# Editing a nanobody against a RelE/ParE family toxin

The target is a RelE/ParE family toxin from a type II toxin-antitoxin system of Mobiluncus mulieris. The binder is a nanobody, a single antibody domain with three binding loops (CDRs) on a supporting framework.

Target sequence, possibly one domain of the protein: MIWKTKYTGEAYKQLRKMDKTAARRVESYVNELSSLNDPRQRGKALTGVFGGLWRYQVGDYRVICKIIDGELTVIVIRIAHRSRAYRE

Starting nanobody: QLQLVESGGGLVQAGGSMRLSCAASGSSGNGARGWHRQAPGKQRELVAAILGDLIYYDDSVKGRFTISRDNTKNTVYLQMNSLKVEDTAVYYCARDAREGGRLVTYWGQGTQVTVSS

Predicted structure:
Amino acid sequence: MIWKTKYTGEAYKQLRKMDKTAARRVESYVNELSSLNDPRQRGKALTGVFGGLWRYQVGDYRVICKIIDGELTVIVIRIAHRSRAYRE
Amino acid sequence: QLQLVESGGGLVQAGGSMRLSCAASGSSGNGARGWHRQAPGKQRELVAAILGDLIYYDDSVKGRFTISRDNTKNTVYLQMNSLKVEDTAVYYCARDAREGGRLVTYWGQGTQVTVSS
């Protein structure tokens, strides 16, 4: 099953400002999600107020996504260093 | 215990504006705050949320809705502009709080927003 991956403008901006090695790791990780049957095989659901979103840990960064099953699309909404990211 | 009270809902014509408020009583905190909505026959969905410098908007409302907070009034707002009939729903505010070391989510009772064409 092939999932599309997209970045919001905000997430793309964050990716361009990151350390280049970390940014490559995030990009590679997100690209790997496209080949999973279900991108939820990795990462964890956000709970509470942010319920309905999904998060992945990539090195020291949290990658926040919206997963749209009907479009087979994973949208990266935000990339944040784990010291600033919402913790569950 | 934390209680949340929504206000500001009602009937508005398409293209109009409305501001929802969610006042919290009881505890304060730095937990996430946000708005979900549930349209007739649909599941509740996250509309907007804020935690520190993290702000999320659903794509269906981005550019039209703005979430904000006033910590002195312990209140969260949702400014809704350019309203569409599709925005018709019950809007629920929500707030994460710690209770006995455990994260608990509190929900308001909901306020109806009806957008007429």
């Amino acid at each position: 099953m092939i999932w599309k991956t997209k970045y919001t403008g905000e997430a793309y901006k964050q990716l361009r400002k990151m350390d280049k090695t970390a940014a490559r790791r995030v990009e590679s990780y997100v690209n790997e999600l496209s080949s999973l049957n279900d991108p939820r095989q990795r990462g964890k659901a956000l709970t509470g107020v942010f319920g309905g979103l999904w998060r992945y840990q990539v090195g020291d960064y949290r990658v926040i996504c919206k997963i749209i099953d009907g479009e087979l699309t994973v949208i990266v909404i935000r990339i944040a260093h784990r010291s600033r990211a919402y913790r569950e | 215990q934390l209680q949340l009270v929504e206000s500001g809902g009602g009937l508005v014509q398409a293209g109009g504006s409305m501001r929802l408020s969610c006042a919290a009583s009881g505890s304060s905190g730095n937990g996430a705050r946000g708005w979900h909505r549930q349209a007739p026959g649909k599941q509740r969905e996250l509309v907007a949320a804020i935690l520190g410098d993290l702000i999320y908007y659903d794509d269906s409302v981005k550019g039209r809705f703005t979430i904000s907070r006033d910590n002195t009034k312990n209140t969260v707002y949702l400014q809704m502009n350019s309203l569409k009939v599709e925005d018709t729903a019950v809007y629920y505010c929500a707030r994460d709080a710690r209770e006995g070391g455990r994260l608990v989510t509190y929900w308001g009772q909901g306020t109806q927003v009806t957008v007429s064409s």

Residues are numbered sequentially along each chain, without an antibody numbering scheme. The structures and binding effects are all computed rather than measured, so they may be mistaken.

The site on the toxin includes a greasy loop carrying G48, V49, F50 and L53. Nearby strands present I77 and the positively charged K66 and R78, a helix contributes E10, and the tail supplies Y86 and R87.

The starting nanobody surrounds toxin F50 with A32, L46, A49, L51 and L54. Its H36 and D96 hydrogen-bond to the backbone of toxin V49, and its D58 forms a salt bridge with toxin K66. Each round edits the best design so far, called the parent.

## Round 1: A32I and L51V

Together, A32I in CDR1 and L51V in CDR2 are predicted to weaken binding. Isoleucine meets the same toxin residues as alanine, V49 and F50, while the shorter valine keeps toxin F50 but loses Y86. Nearby, nanobody L54 leaves F50, and nanobody Y56 trades toxin L53 for F50. Lost reach or crowding could be responsible, but the two edits cannot be separated.

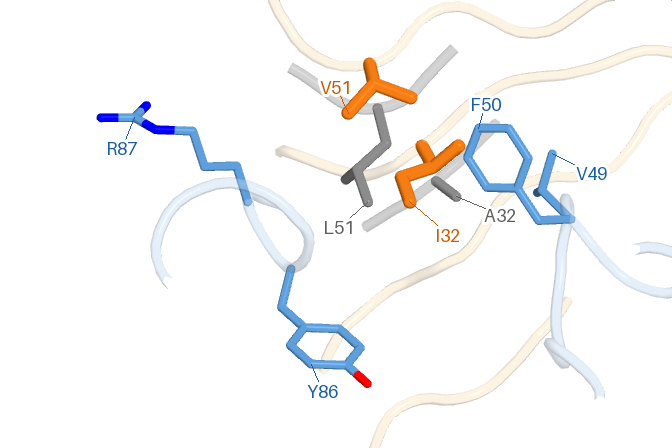
A32I and L51V beside toxin V49, F50, Y86 and R87, with old side chains in gray, new ones in orange and toxin residues in blue. In every panel, a dashed line is a polar contact in that particular model; some don't hold up in repeat predictions, and the text doesn't count them.

## Round 2: T105N

T105N, in CDR3, leaves predicted binding about the same. Threonine and asparagine are both small and polar, and either lies against toxin G48. With nothing gained, the parent keeps threonine.

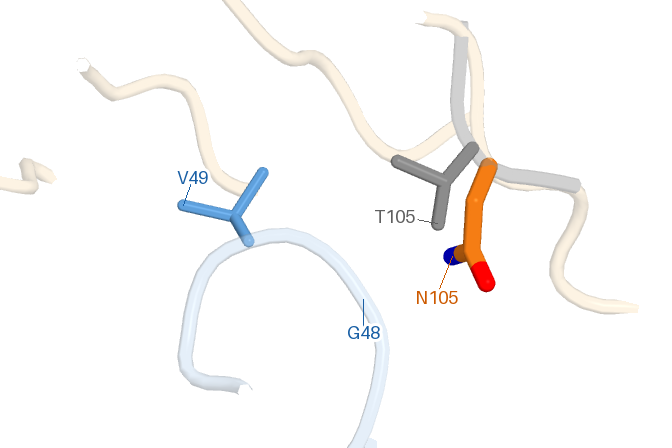
T105N next to toxin G48 and V49.

## Round 3: G34K and L51A

With G34K in CDR1 and L51A in CDR2, the nanobody is predicted to bind far more weakly. In the parent, G34 grazes toxin V49, and L51 rests against toxin F50 and Y86. The variant cannot be placed reliably on the toxin, so there are no new contacts to read. A long, charged lysine may not fit beside the greasy loop, and alanine removes most of leucine's hydrophobic surface. Either could matter.

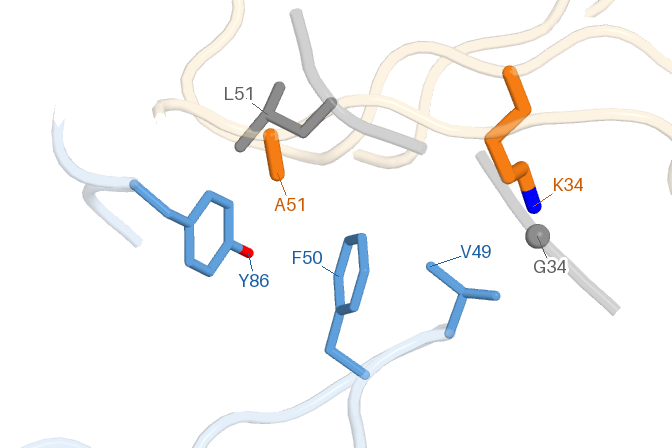
G34K and L51A with toxin V49, F50 and Y86.

## Round 4: A49G

The CDR2 edit A49G is expected to make little difference. Alanine's methyl group touches toxin F50, which glycine hardly reaches. That small contact seems to be worth little, and the edit is not kept.

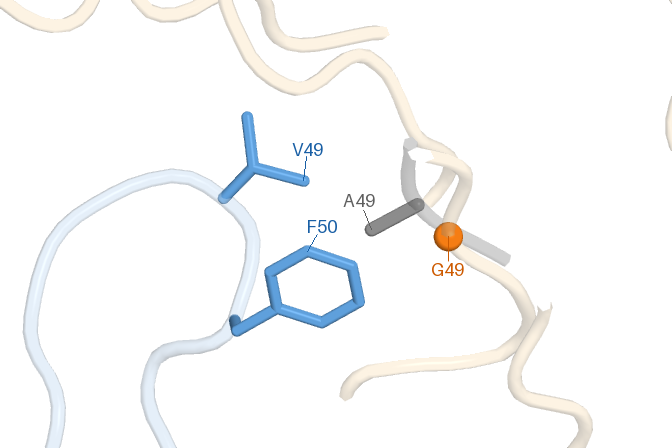
A49G near toxin V49 and F50.

## Round 5: G34A

G34A underperforms the parent in silico. The added methyl group turns a glancing contact with toxin V49 into a fuller one, but nanobody A32 loses V49, and nanobody L51 and L54 both lose toxin F50. Even a small side chain here may push its neighbors off the loop, which would also fit the result for the lysine-containing pair.

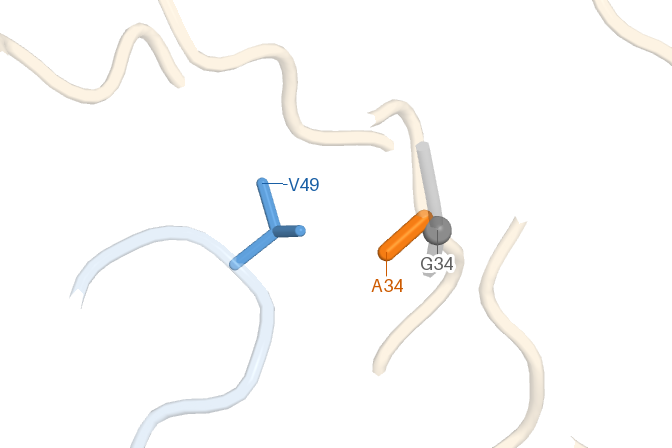
G34A beside toxin V49.

## Round 6: R33Q

Predicted binding is essentially unchanged by R33Q in CDR1. Arginine and glutamine each only brush toxin V49, so the positive charge appears dispensable. The starting design remains the parent.

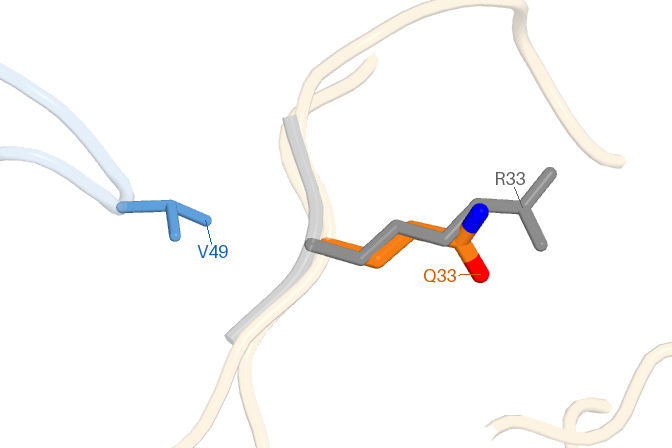
R33Q near toxin V49.

## Round 7: A49Y

A49Y is predicted to strengthen binding. Tyrosine contacts toxin F50, as alanine does, but offers it a whole aromatic ring. Around it, nanobody H36 gains toxin G51, while nanobody L51 and L54 give up F50 and nanobody Y56 gives up toxin L53. One broad ring may suit the phenylalanine better than the leucine contacts it displaces. This variant becomes the parent.

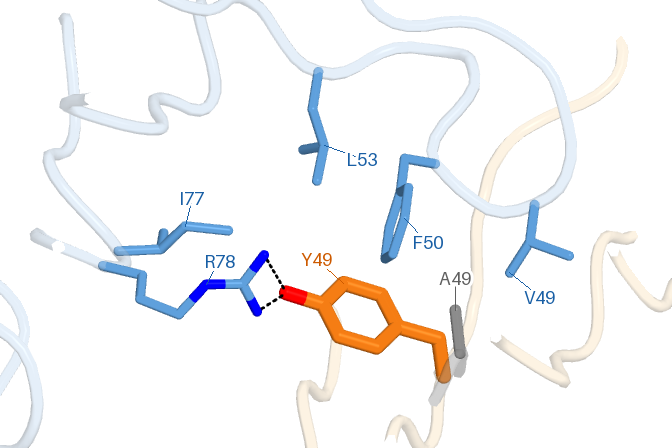
A49Y among toxin V49, F50, L53, I77 and R78.

## Round 8: R33Q and Y49G

Combining R33Q with Y49G is expected to hurt. Nanobody position 33 still only skims toxin V49, and glycine gives up most of tyrosine's contact with toxin F50. Nanobody H36 loses toxin G51. Nanobody L51 and L54 return to F50, and nanobody D53 gains a salt bridge to toxin R78, but these do not make up the difference. Because R33Q alone is neutral on the earlier parent, the missing ring is the likelier cause.

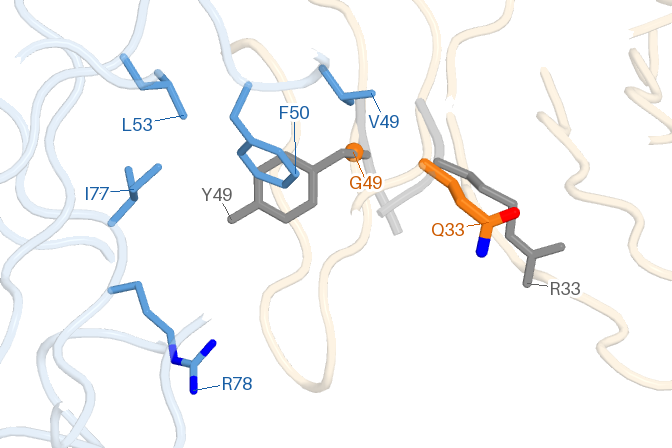
R33Q and Y49G with toxin V49, F50, L53, I77 and R78.

## Round 9: I55T

I55T, in CDR2, performs about as well as the parent in silico. Neither side chain makes a lasting contact with the toxin, which probably explains why a polar residue can stand in for a greasy one. The parent keeps isoleucine.

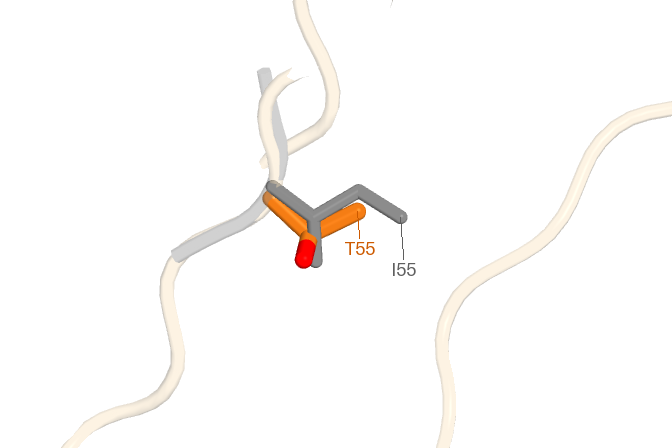
I55T, with no toxin residue close enough to be drawn.

## Round 10: Y56Q

The CDR2 edit Y56Q is predicted to weaken binding. Tyrosine lies against toxin I77, whereas glutamine makes only faint contact with toxin I77 and E10. Nanobody L46 also loses toxin L53. A flexible amide seems a poor substitute for a flat ring over this hydrophobic strand residue.

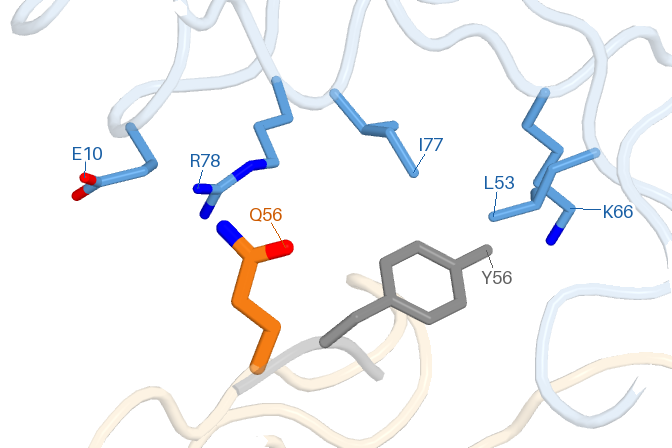
Y56Q near toxin E10, L53, K66, I77 and R78.

## Round 11: G29S and R33M

Carrying G29S and R33M in CDR1, the nanobody is predicted to bind more tightly. The edited residues' own contacts do not explain this: position 29 has no stable partner before or after, and position 33 stays at the fringe of toxin V49.

The changes appear elsewhere. Nanobody A32 now leans on toxin Y86 and hydrogen-bonds to it through its own backbone, while nanobody A94 takes over from D96 against toxin V49. The pair may reshape CDR1, though neither edit can be credited alone. Both are carried forward alongside A49Y.

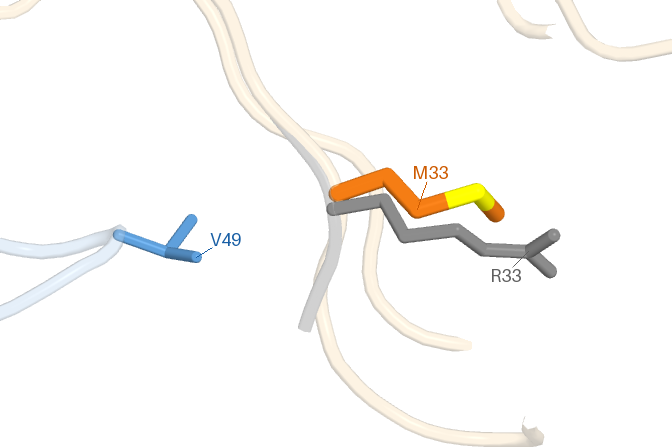
R33M beside toxin V49.

## Round 12: Y56V

Y56V underperforms the new parent by a wide margin in silico. Tyrosine covers toxin I77, but the valine variant has no dependable modelled position on the toxin. A short, branched side chain may be unable to span the gap, although there are no contacts to confirm it.

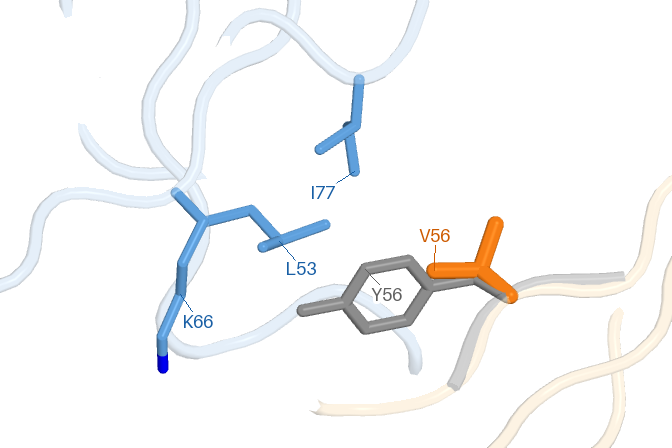
Y56V laid onto the parent's pose, with toxin L53, K66 and I77.

## Round 13: Y56H

Y56H is expected to hurt binding. Histidine preserves the contact with toxin I77, yet nanobody D96 loses a salt bridge that it makes with toxin R87 in the parent. Touching I77 is apparently not enough, and the smaller ring may seat the nanobody a little differently. Tyrosine stays.

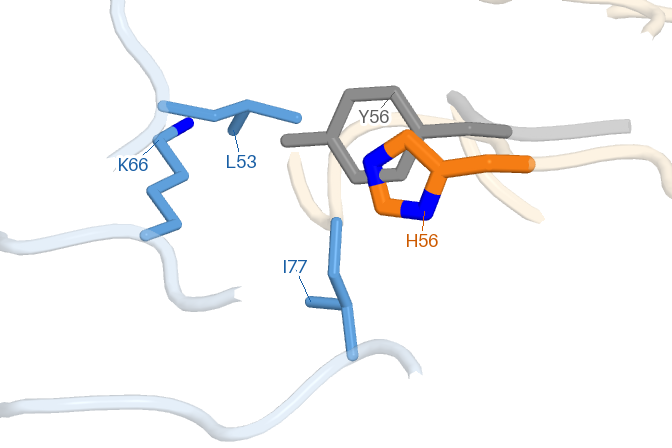
Y56H with toxin L53, K66 and I77.

## Round 14: L54F

L54F, in CDR2, outperforms the parent in silico. Leucine rests against toxin R78, and phenylalanine keeps that contact while extending to toxin E10. Nanobody Y49 also picks up toxin V49, and nanobody L51 regains toxin F50. Aromatic faces pair well with arginine, and the larger ring plausibly helps by bridging strand and helix. The edit joins the parent.

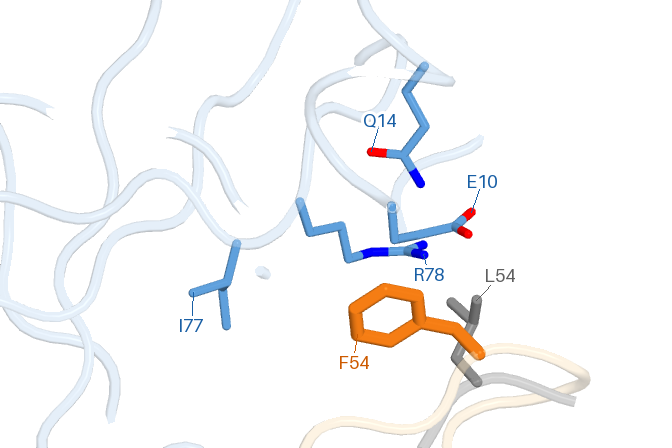
L54F among toxin E10, Q14, I77 and R78.

## Round 15: Y56L

The Y56L variant is predicted to bind much more weakly. Leucine retains toxin I77 and adds F50, and nanobody D96 gains contacts with toxin G48 and V49, including a hydrogen bond to the V49 backbone. However, nanobody H36 loses its own bond to that backbone, and nanobody A32 loses both its hydrogen bond and its close fit with toxin Y86. The interface seems to shift, sacrificing more than it gains.

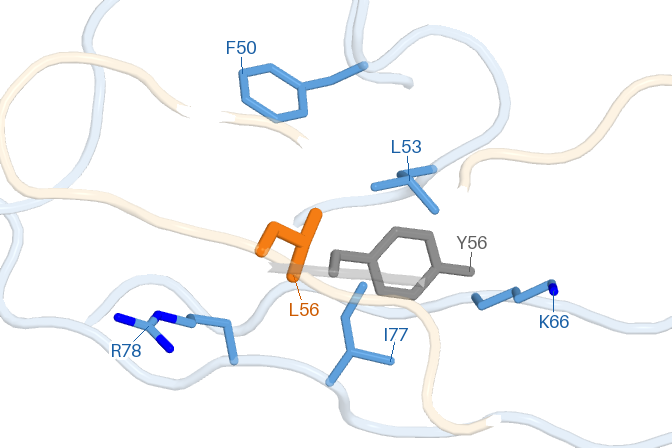
Y56L with toxin F50, L53, K66, I77 and R78.

## Round 16: F54M

F54M is predicted to weaken binding. Methionine holds on to toxin R78 but not E10. Nanobody Y49 gains a hydrogen bond to R78 while losing toxin V49, and nanobody L51 loses toxin F50. These losses undo the gains that come with phenylalanine, supporting the idea that a rigid ring matters more here than hydrophobicity alone. F54 stays.

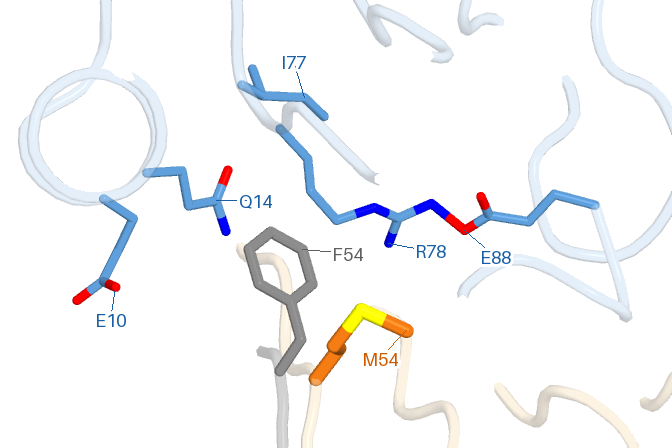
F54M near toxin E10, Q14, I77, R78 and E88.

## The result: G29S, R33M, A49Y and L54F

The best design is the one from round 14, which is predicted to bind far more tightly than the starting nanobody. Its interface is modelled with confidence.

Final nanobody: QLQLVESGGGLVQAGGSMRLSCAASGSSSNGAMGWHRQAPGKQRELVAYILGDFIYYDDSVKGRFTISRDNTKNTVYLQMNSLKVEDTAVYYCARDAREGGRLVTYWGQGTQVTVSS

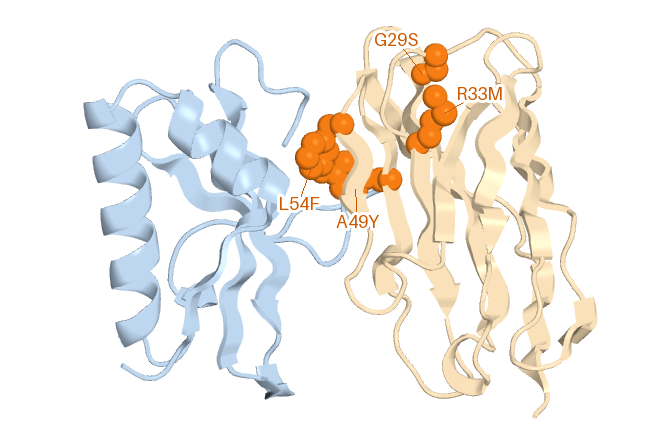
The whole final complex, with the toxin in pale blue, the nanobody in pale orange and side chains that differ from the start as orange spheres.

## What this toxin wants from a binder

The predictions favor aromatic side chains in CDR2. Nanobody Y49 covers toxin V49 and F50, nanobody F54 spans toxin E10 and R78, and nanobody Y56 lies on toxin I77. Tyrosine beats every replacement tried at position 56, with valine and leucine especially costly, so its shape and polar character may both count.

Polar contacts surround these rings in the final model. Nanobody H36 hydrogen-bonds to the backbone of toxin V49, and the nanobody's A32 backbone bonds to toxin Y86. Nanobody D58 pairs with toxin K66, and nanobody D96 engages toxin Y86 and R87. Leucines add hydrophobic cover, with nanobody L46 on toxin L53, nanobody L51 on toxin F50 and Y86, and nanobody L103 along the toxin's tail. None of these positions is edited alone, so their importance is inferred from the structure.

In CDR1, the predictions favor keeping glycine at 34 and taking S29 and M33 as a pair. Nanobody positions 55 and 105 tolerate the modest edits tried. The changes to avoid, by these predictions, are adding bulk at 34, shrinking 51 while enlarging 32, and trading the rings at 49, 54 or 56 for smaller or more flexible side chains.